Student: The target is a bacterial DUF2442 domain-containing protein.

Target sequence: MFHEIYTVSDFEVVAPYTLRIRFNDDSVKRIDFWPMLRGELYGPLRDLDFFNQVRLDADAGTLVWPNEADFDPATLHDWDSVGEAMIAMANSWPEPHRHNDASTTQTDLHEQNAIY

Starting nanobody: DVQLVESGGGLVQPGGSLRLSCAASGFALGSYNMGWFRQAPGKEREFIGAILALTDKTYYADSEQGRFTISRDNSKNTLYLQMNSLRPEDTAVYYCAKSRHRLLSITLPRSYDYWGQGTLVTVSS

Backbone model:
């Protein structure tokens, strides 16, 4: 089974971590990226100032961040059908070990200790 | 320990067919997006097609649509490229590659962190 190669032709930031994206077939998708921002490559995108440095690489037809993260345009284009599975896959990735040191709080230990 | 080894290349007449294999070790091939690329002498590396880990969907460069088929056998940890109706311009070294991450773009070489050594395909009358 064959699929068209999709490319991103335009985008707009419409809310925190949320982009409106136009593709080469003129379709438009509004995608909240937050649930996918896990693991070593995508975890840094949880910093909103960093997320907002996204740019369109017009030659590649993809949205790219300064650490070279991107998202395959076919996945974004088909988000209504594949997005739930992608989010579930992202949840299986390890978080980067880099949260605020001042945030070693009771909530950061909640999973291990289960004490409120 | 990640290794990719392509095989199945050789000399074939125009109009012929070849099946390339890519044996993977050190990782489960079905867990990653996998791509095929080629490089003709004096040219830049060119995307041929890829198979996505999540959906098993295959994507092909426009120039190859209908002639090439990507498949994998997870029990043998092997990726395949079936090439039909070969033409002299298909002469190149063919590479398989393992994606760095399941979300990355499948068409860009920078999305791939491990590459095989390549197998030469020569299409000559």

The structures and binding effects here, however plausible, are computed rather than measured.

Numbering sequentially along each chain, the binder's Ser111 lies in CDR3 and has no steady target contact. Would binding be better or worse with asparagine in place of Ser111?

Tutor: Far better, by prediction, and this mutant becomes the template for further mutations. Asn111 hydrogen-bonds to the target's Asp70, probably because its longer side chain spans a gap that serine cannot.

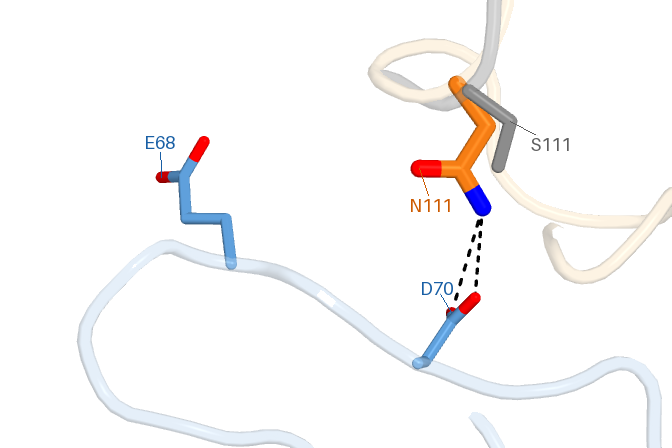
Asparagine (orange) in place of Ser111 (gray), with the target's Glu68 and Asp70 in blue. Dashes in these pictures mark polar contacts in a single prediction; the text follows the consensus of the predictions, so the two can differ.

Student: In CDR2, Lys57 touches the target's His3 and forms a salt bridge with its Asp78, while the backbone of CDR3's Ser105 bonds to its Asp70. Is glutamine in place of Lys57, with tyrosine in place of Ser105, an upgrade?

Tutor: No, a predicted downgrade. Tyr105 keeps the backbone bond and adds contacts, including the target's Ile5 and Pro73, but Gln57 holds on to nothing. Losing the salt bridge may outweigh those gains, though either mutation could be responsible.

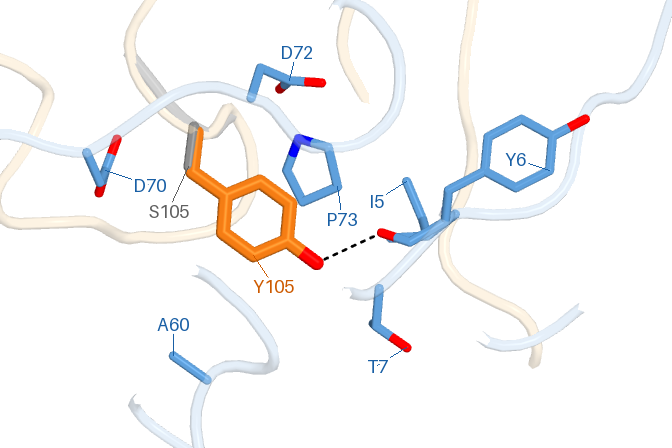
Tyrosine in place of Ser105, near the target's Ile5, Tyr6, Asp70 and Pro73.

Student: His101 in CDR3 rests against the target's Leu41, Tyr42 and Trp93. Is phenylalanine in place of His101 better, worse or the same?

Tutor: About the same in the predictions, so the template stays. Of those partners, Phe101 keeps only Leu41, suggesting that another ring can serve without reproducing every contact.

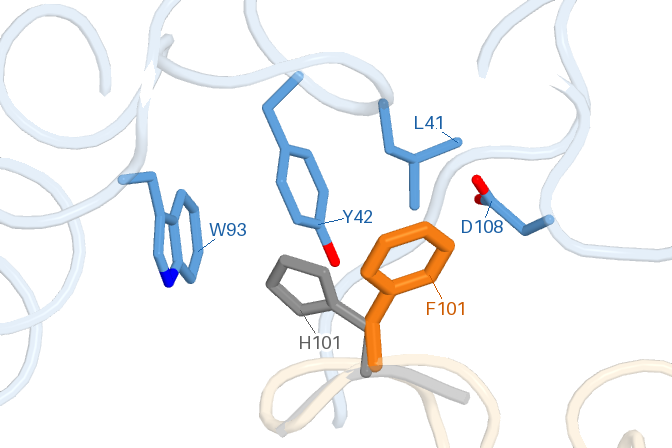
Phenylalanine in place of His101, with the target's Leu41, Tyr42 and Trp93.

Student: CDR2's Tyr59 lies against the target's His3, Ile5 and Ala74. CDR3's Leu103 nestles among the target's Tyr42, Phe71, Met86, Met89 and Trp93, bonding backbone to backbone with its Asp72. Would binding be better or worse with valine in place of Tyr59 and tyrosine in place of Leu103?

Tutor: Worse, as modelled. Val59 only grazes the target, while Tyr103 keeps leucine's contacts, reaches the target's Met36 and bonds to its Met86 backbone. The cost could be lost packing at 59 or a bulkier, more polar group in a greasy pocket.

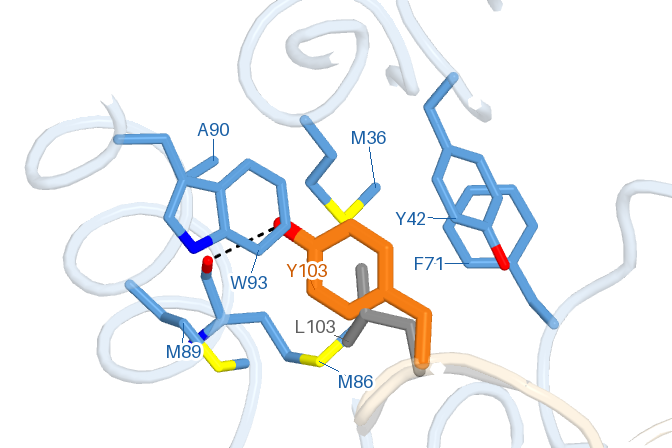
Tyrosine in place of Leu103, among the target's Met36, Tyr42, Phe71 and Met86.

Student: CDR3's Leu104 touches the target's Leu41 and Asp70, beside the backbone bond from the binder's Ser105. Is tyrosine in place of Leu104, with tryptophan in place of Ser105, an upgrade?

Tutor: No, a large computed downgrade, and the binder cannot be placed reliably. Two adjacent big rings may be too much for this loop.

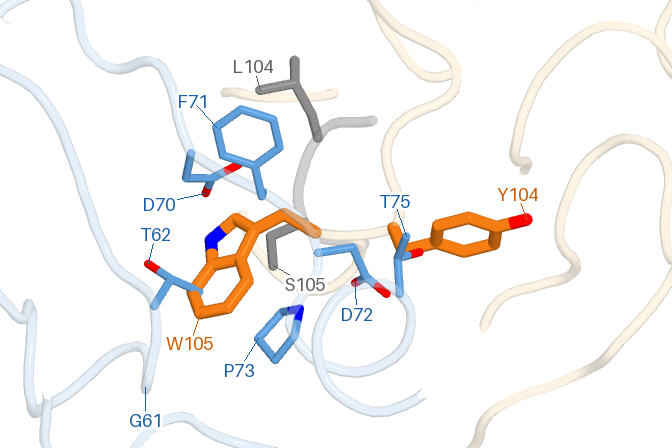
Tyrosine and tryptophan in place of Leu104 and Ser105, overlaid on the template's pose near the target's Asp70 and Asp72.

Student: Back to the binder's Tyr59, on the target's His3, Ile5 and Ala74: is asparagine in its place better, worse or the same?

Tutor: Predicted binding is about the same, and tyrosine stays. Asn59 merely brushes those residues, so the ring's packing looks dispensable. That casts suspicion on the binder's Tyr103 in the earlier pair, although valine need not behave like asparagine.

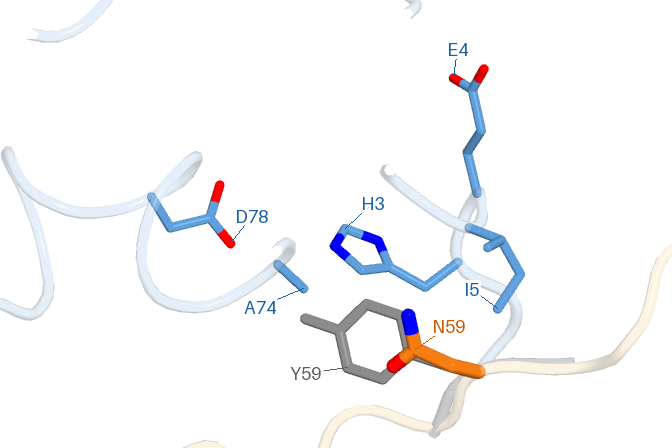
Asparagine in place of Tyr59, with the target's His3, Glu4, Ile5 and Ala74.

Student: Would binding be better or worse with only tyrosine in place of Leu104, which meets the target's Leu41 and Asp70?

Tutor: Far worse, by prediction. Tyr104 touches the same residues, so the contacts don't explain the drop.

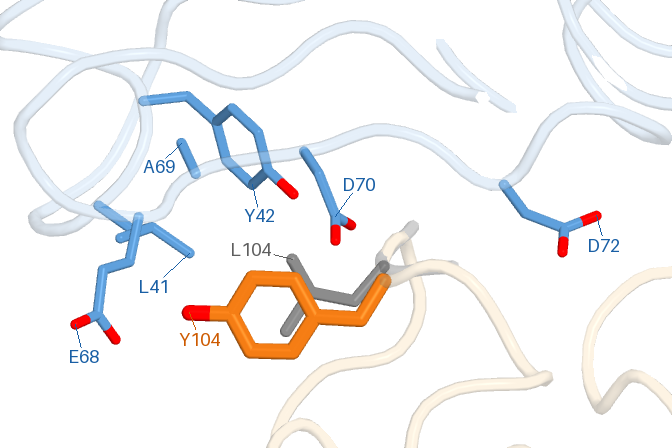
Tyrosine in place of Leu104, near the target's Leu41, Tyr42 and Asp70.

Student: CDR1's Ser31 has no lasting contact, while CDR3's Ile106 leans on the target's Asp72 and bonds to it through the backbone. Is aspartate in place of Ser31, with tryptophan in place of Ile106, an upgrade?

Tutor: Yes, a predicted upgrade, and both enter the template. Trp106 packs against and bonds to the target's Asp72 and also reaches its Ile5, while Asp31 skims its Trp93. The binder's Ser105 gains another bond to the target's Asp70. The broad indole plausibly helps, but the mutations' effects aren't separated.

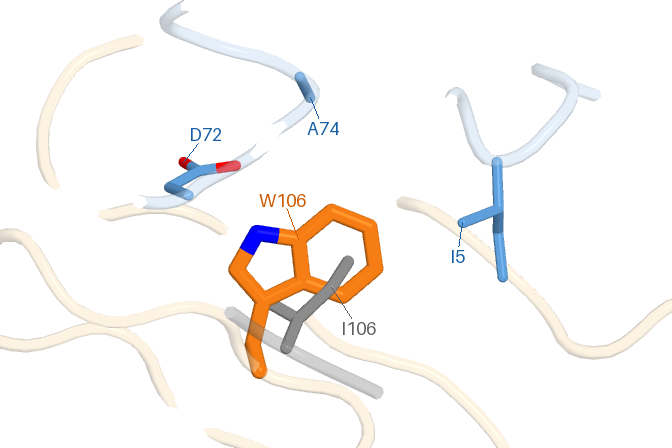
Tryptophan in place of Ile106, with the target's Ile5, Asp72 and Ala74.

Student: CDR3's Ser99 makes no steady target contact. Is leucine in place of Ser99 better, worse or the same?

Tutor: Far worse, as computed. Leu99 doesn't engage the target either, and neighbouring contacts shift. Perhaps the loop needs a small residue here to hold its shape.

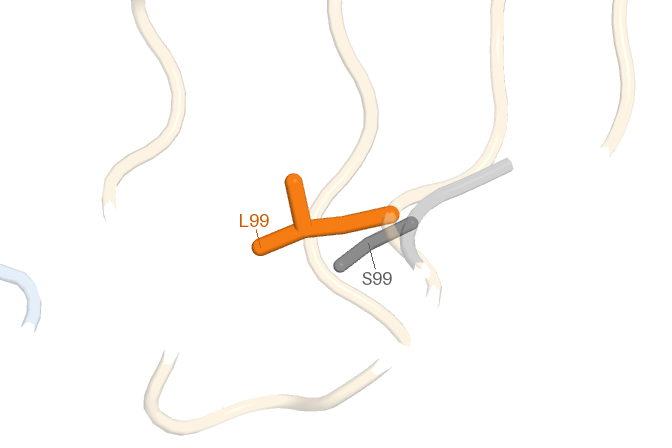
Leucine in place of Ser99, with no target residue close enough to draw.

Student: The binder's Trp106 now covers the target's Ile5 and Asp72. Would binding be better or worse with asparagine in its place?

Tutor: It is expected to be far worse. Asn106 still hydrogen-bonds to the target's Asp72, but its packing disappears, as does the extra bond from the binder's Ser105. This position seems to need nonpolar bulk, which both isoleucine and tryptophan supply.

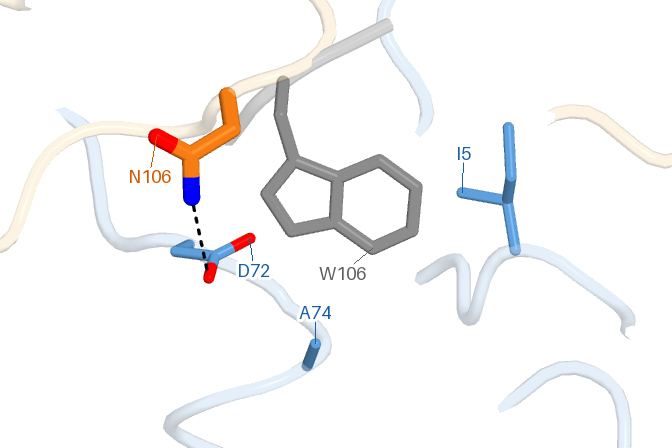
Asparagine in place of Trp106, with the target's Ile5, Asp72 and Ala74.

Student: On this template, the binder's Leu104 still touches the target's Leu41 and Asp70. Is tyrosine in its place an upgrade here?

Tutor: No, again a large predicted downgrade, now without a trustworthy pose. The site apparently suits a compact aliphatic side chain more than a long, rigid phenol.

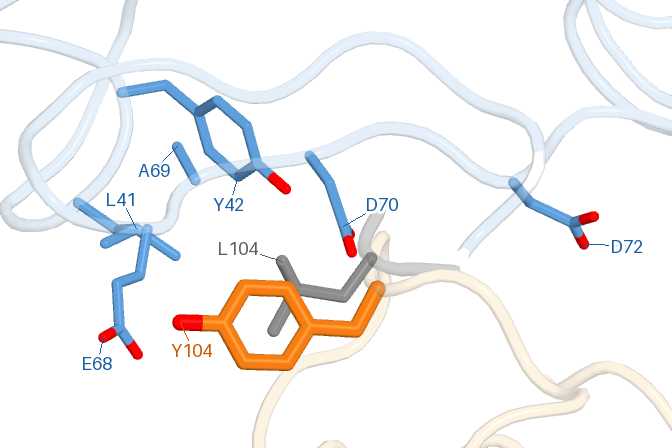
Tyrosine in place of Leu104, beside the target's Leu41, Ala69 and Asp70.

Student: CDR1's Tyr32 sits against the target's Trp93. Is threonine in place of Tyr32 better, worse or the same?

Tutor: Far worse, by prediction. Thr32 loses that contact, and the salt bridge from the binder's Lys57 to the target's Asp78 goes too. The ring may both cover the tryptophan and steady the binder's seating.

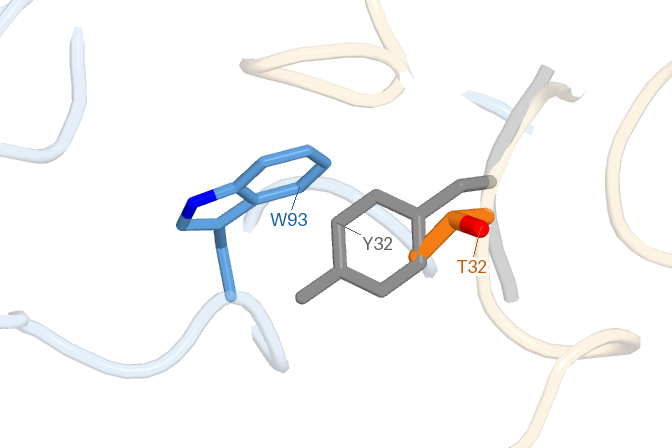
Threonine in place of Tyr32, with the target's Trp93.

Student: In CDR2, Leu52 grazes the target's Asp72, Ala74 and Thr75, while the binder's Asp56 has no regular target partner. Would binding be better or worse with phenylalanine in place of Leu52 and glycine in place of Asp56?

Tutor: Far worse as modelled, with no dependable binding arrangement. Phenylalanine might crowd the interface, or glycine might loosen the loop.

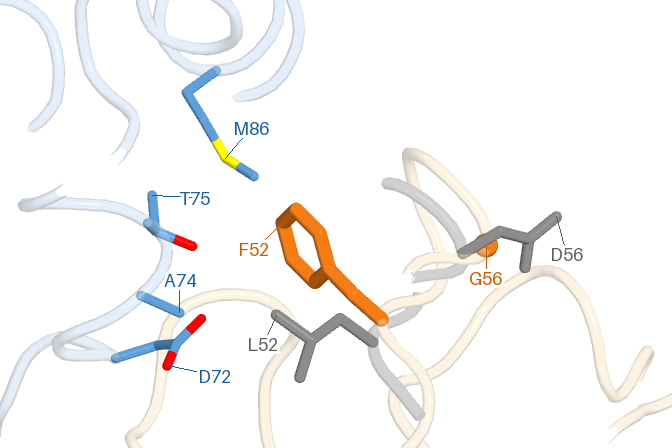
Phenylalanine and glycine in place of Leu52 and Asp56, near the target's Asp72, Ala74 and Thr75.

Student: Is asparagine in place of His101, which contacts the target's Leu41, Tyr42 and Trp93, an upgrade?

Tutor: No, a large computed downgrade. Asn101 retains only the target's Trp93. Since phenylalanine also sheds contacts yet is tolerated, this hydrophobic patch probably prefers a ring to a small polar amide.

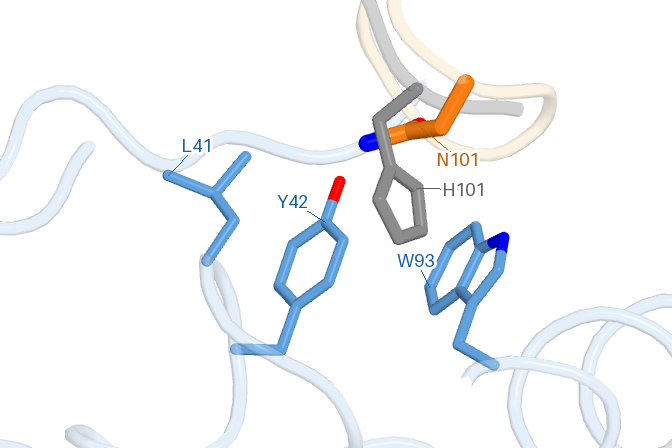
Asparagine in place of His101, with the target's Leu41, Tyr42 and Trp93.

Student: CDR3's Arg102 lies on the target's Met89 and Trp93 and hydrogen-bonds to its Ser92. Is proline in place of Arg102 better, worse or the same?

Tutor: Better, by prediction, making this the template. Pro102 gives up the hydrogen bond but keeps both packing partners, and the binder's Leu103 gains the target's Met36. Proline's restricted backbone may preset the loop in its bound shape.

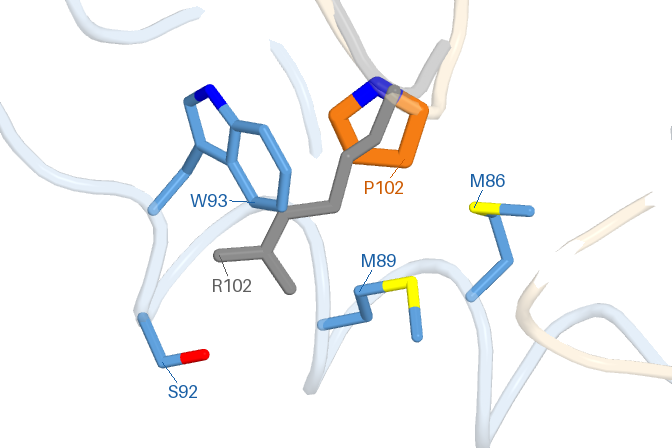
Proline in place of Arg102, with the target's Met89, Ser92 and Trp93.

Student: CDR2's Leu54 meets Ala85, Met86 and Met89 on a target helix, and the binder's His101 now touches the target's Tyr42 and Trp93. Would binding be better or worse with valine in place of both Leu54 and His101?

Tutor: Far worse, as computed. Val54 loses the target's Ala85, and although Val101 keeps histidine's partners, the binder's Tyr32 parts from the target's Trp93. Short, branched valines may fill these spaces poorly, but neither can be blamed alone.

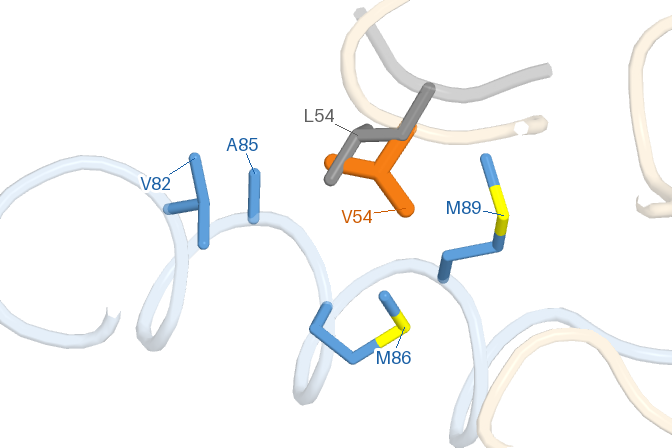
Valine in place of Leu54, with the target's Val82, Ala85, Met86 and Met89.

Student: The binder's Leu52 only brushes the target's Asp72. Is histidine in place of Leu52 an upgrade?

Tutor: No, a predicted downgrade. The pose shifts, leaving His52 grazing the target's Met86. The binder's His101 and Trp106 lose the target's Trp93 and Ile5, respectively. Leucine may help seat the binder despite touching so little.

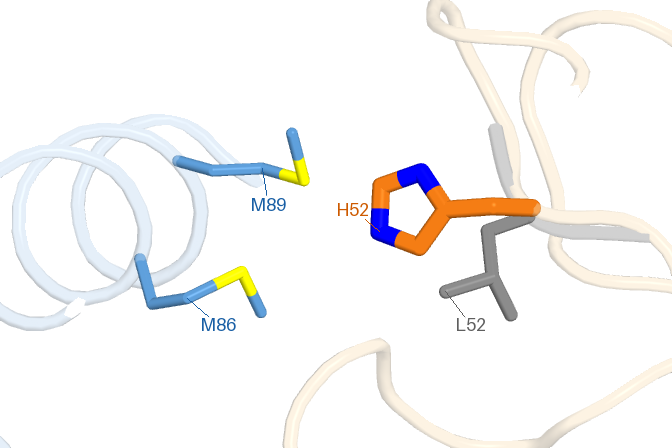
Histidine in place of Leu52, with the template overlaid on the new pose near the target's Met86 and Met89.

Student: Which design comes out best overall?

Tutor: The one carrying Asp31, Pro102, Trp106 and Asn111, predicted to bind far better than the start, with a confidently modelled interface.

Its sequence: DVQLVESGGGLVQPGGSLRLSCAASGFALGDYNMGWFRQAPGKEREFIGAILALTDKTYYADSEQGRFTISRDNSKNTLYLQMNSLRPEDTAVYYCAKSRHPLLSWTLPRNYDYWGQGTLVTVSS

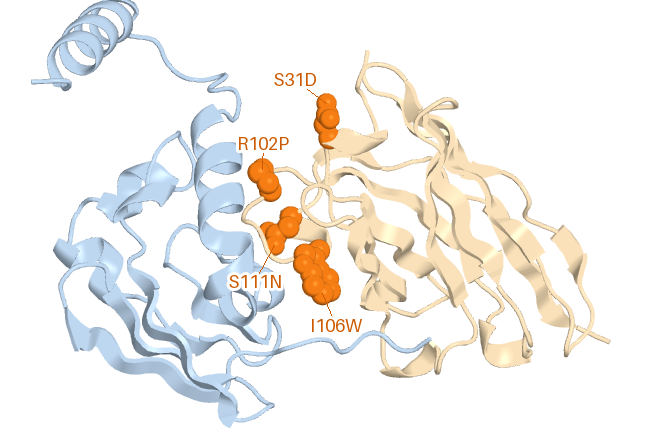
The whole final complex, with the target pale blue, the binder pale orange and side chains differing from the start as orange spheres.

Student: What does this target want from a binder?

Tutor: The predictions favor a CDR3 that combines hydrophobic packing with hydrogen bonds to two target aspartates. Leucine at binder position 103 fills the pocket around the target's Tyr42, Phe71 and Met86, flanked by a ring at 101, proline at 102 and leucine at 104. The binder's Ser105 and Asn111 bond to the target's Asp70, while the backbone at 103 and a bulky tryptophan at 106 engage its Asp72.

Elsewhere on the binder, they favor aromatic Tyr32 against the target's Trp93, and probably leucine at 54 on the helix and lysine at 57 opposite the target's Asp78. Position 59 can do without its ring.

They disfavor tyrosine at 104, leucine at 99, histidine at 52, and small polar side chains at 32, 101 or 106.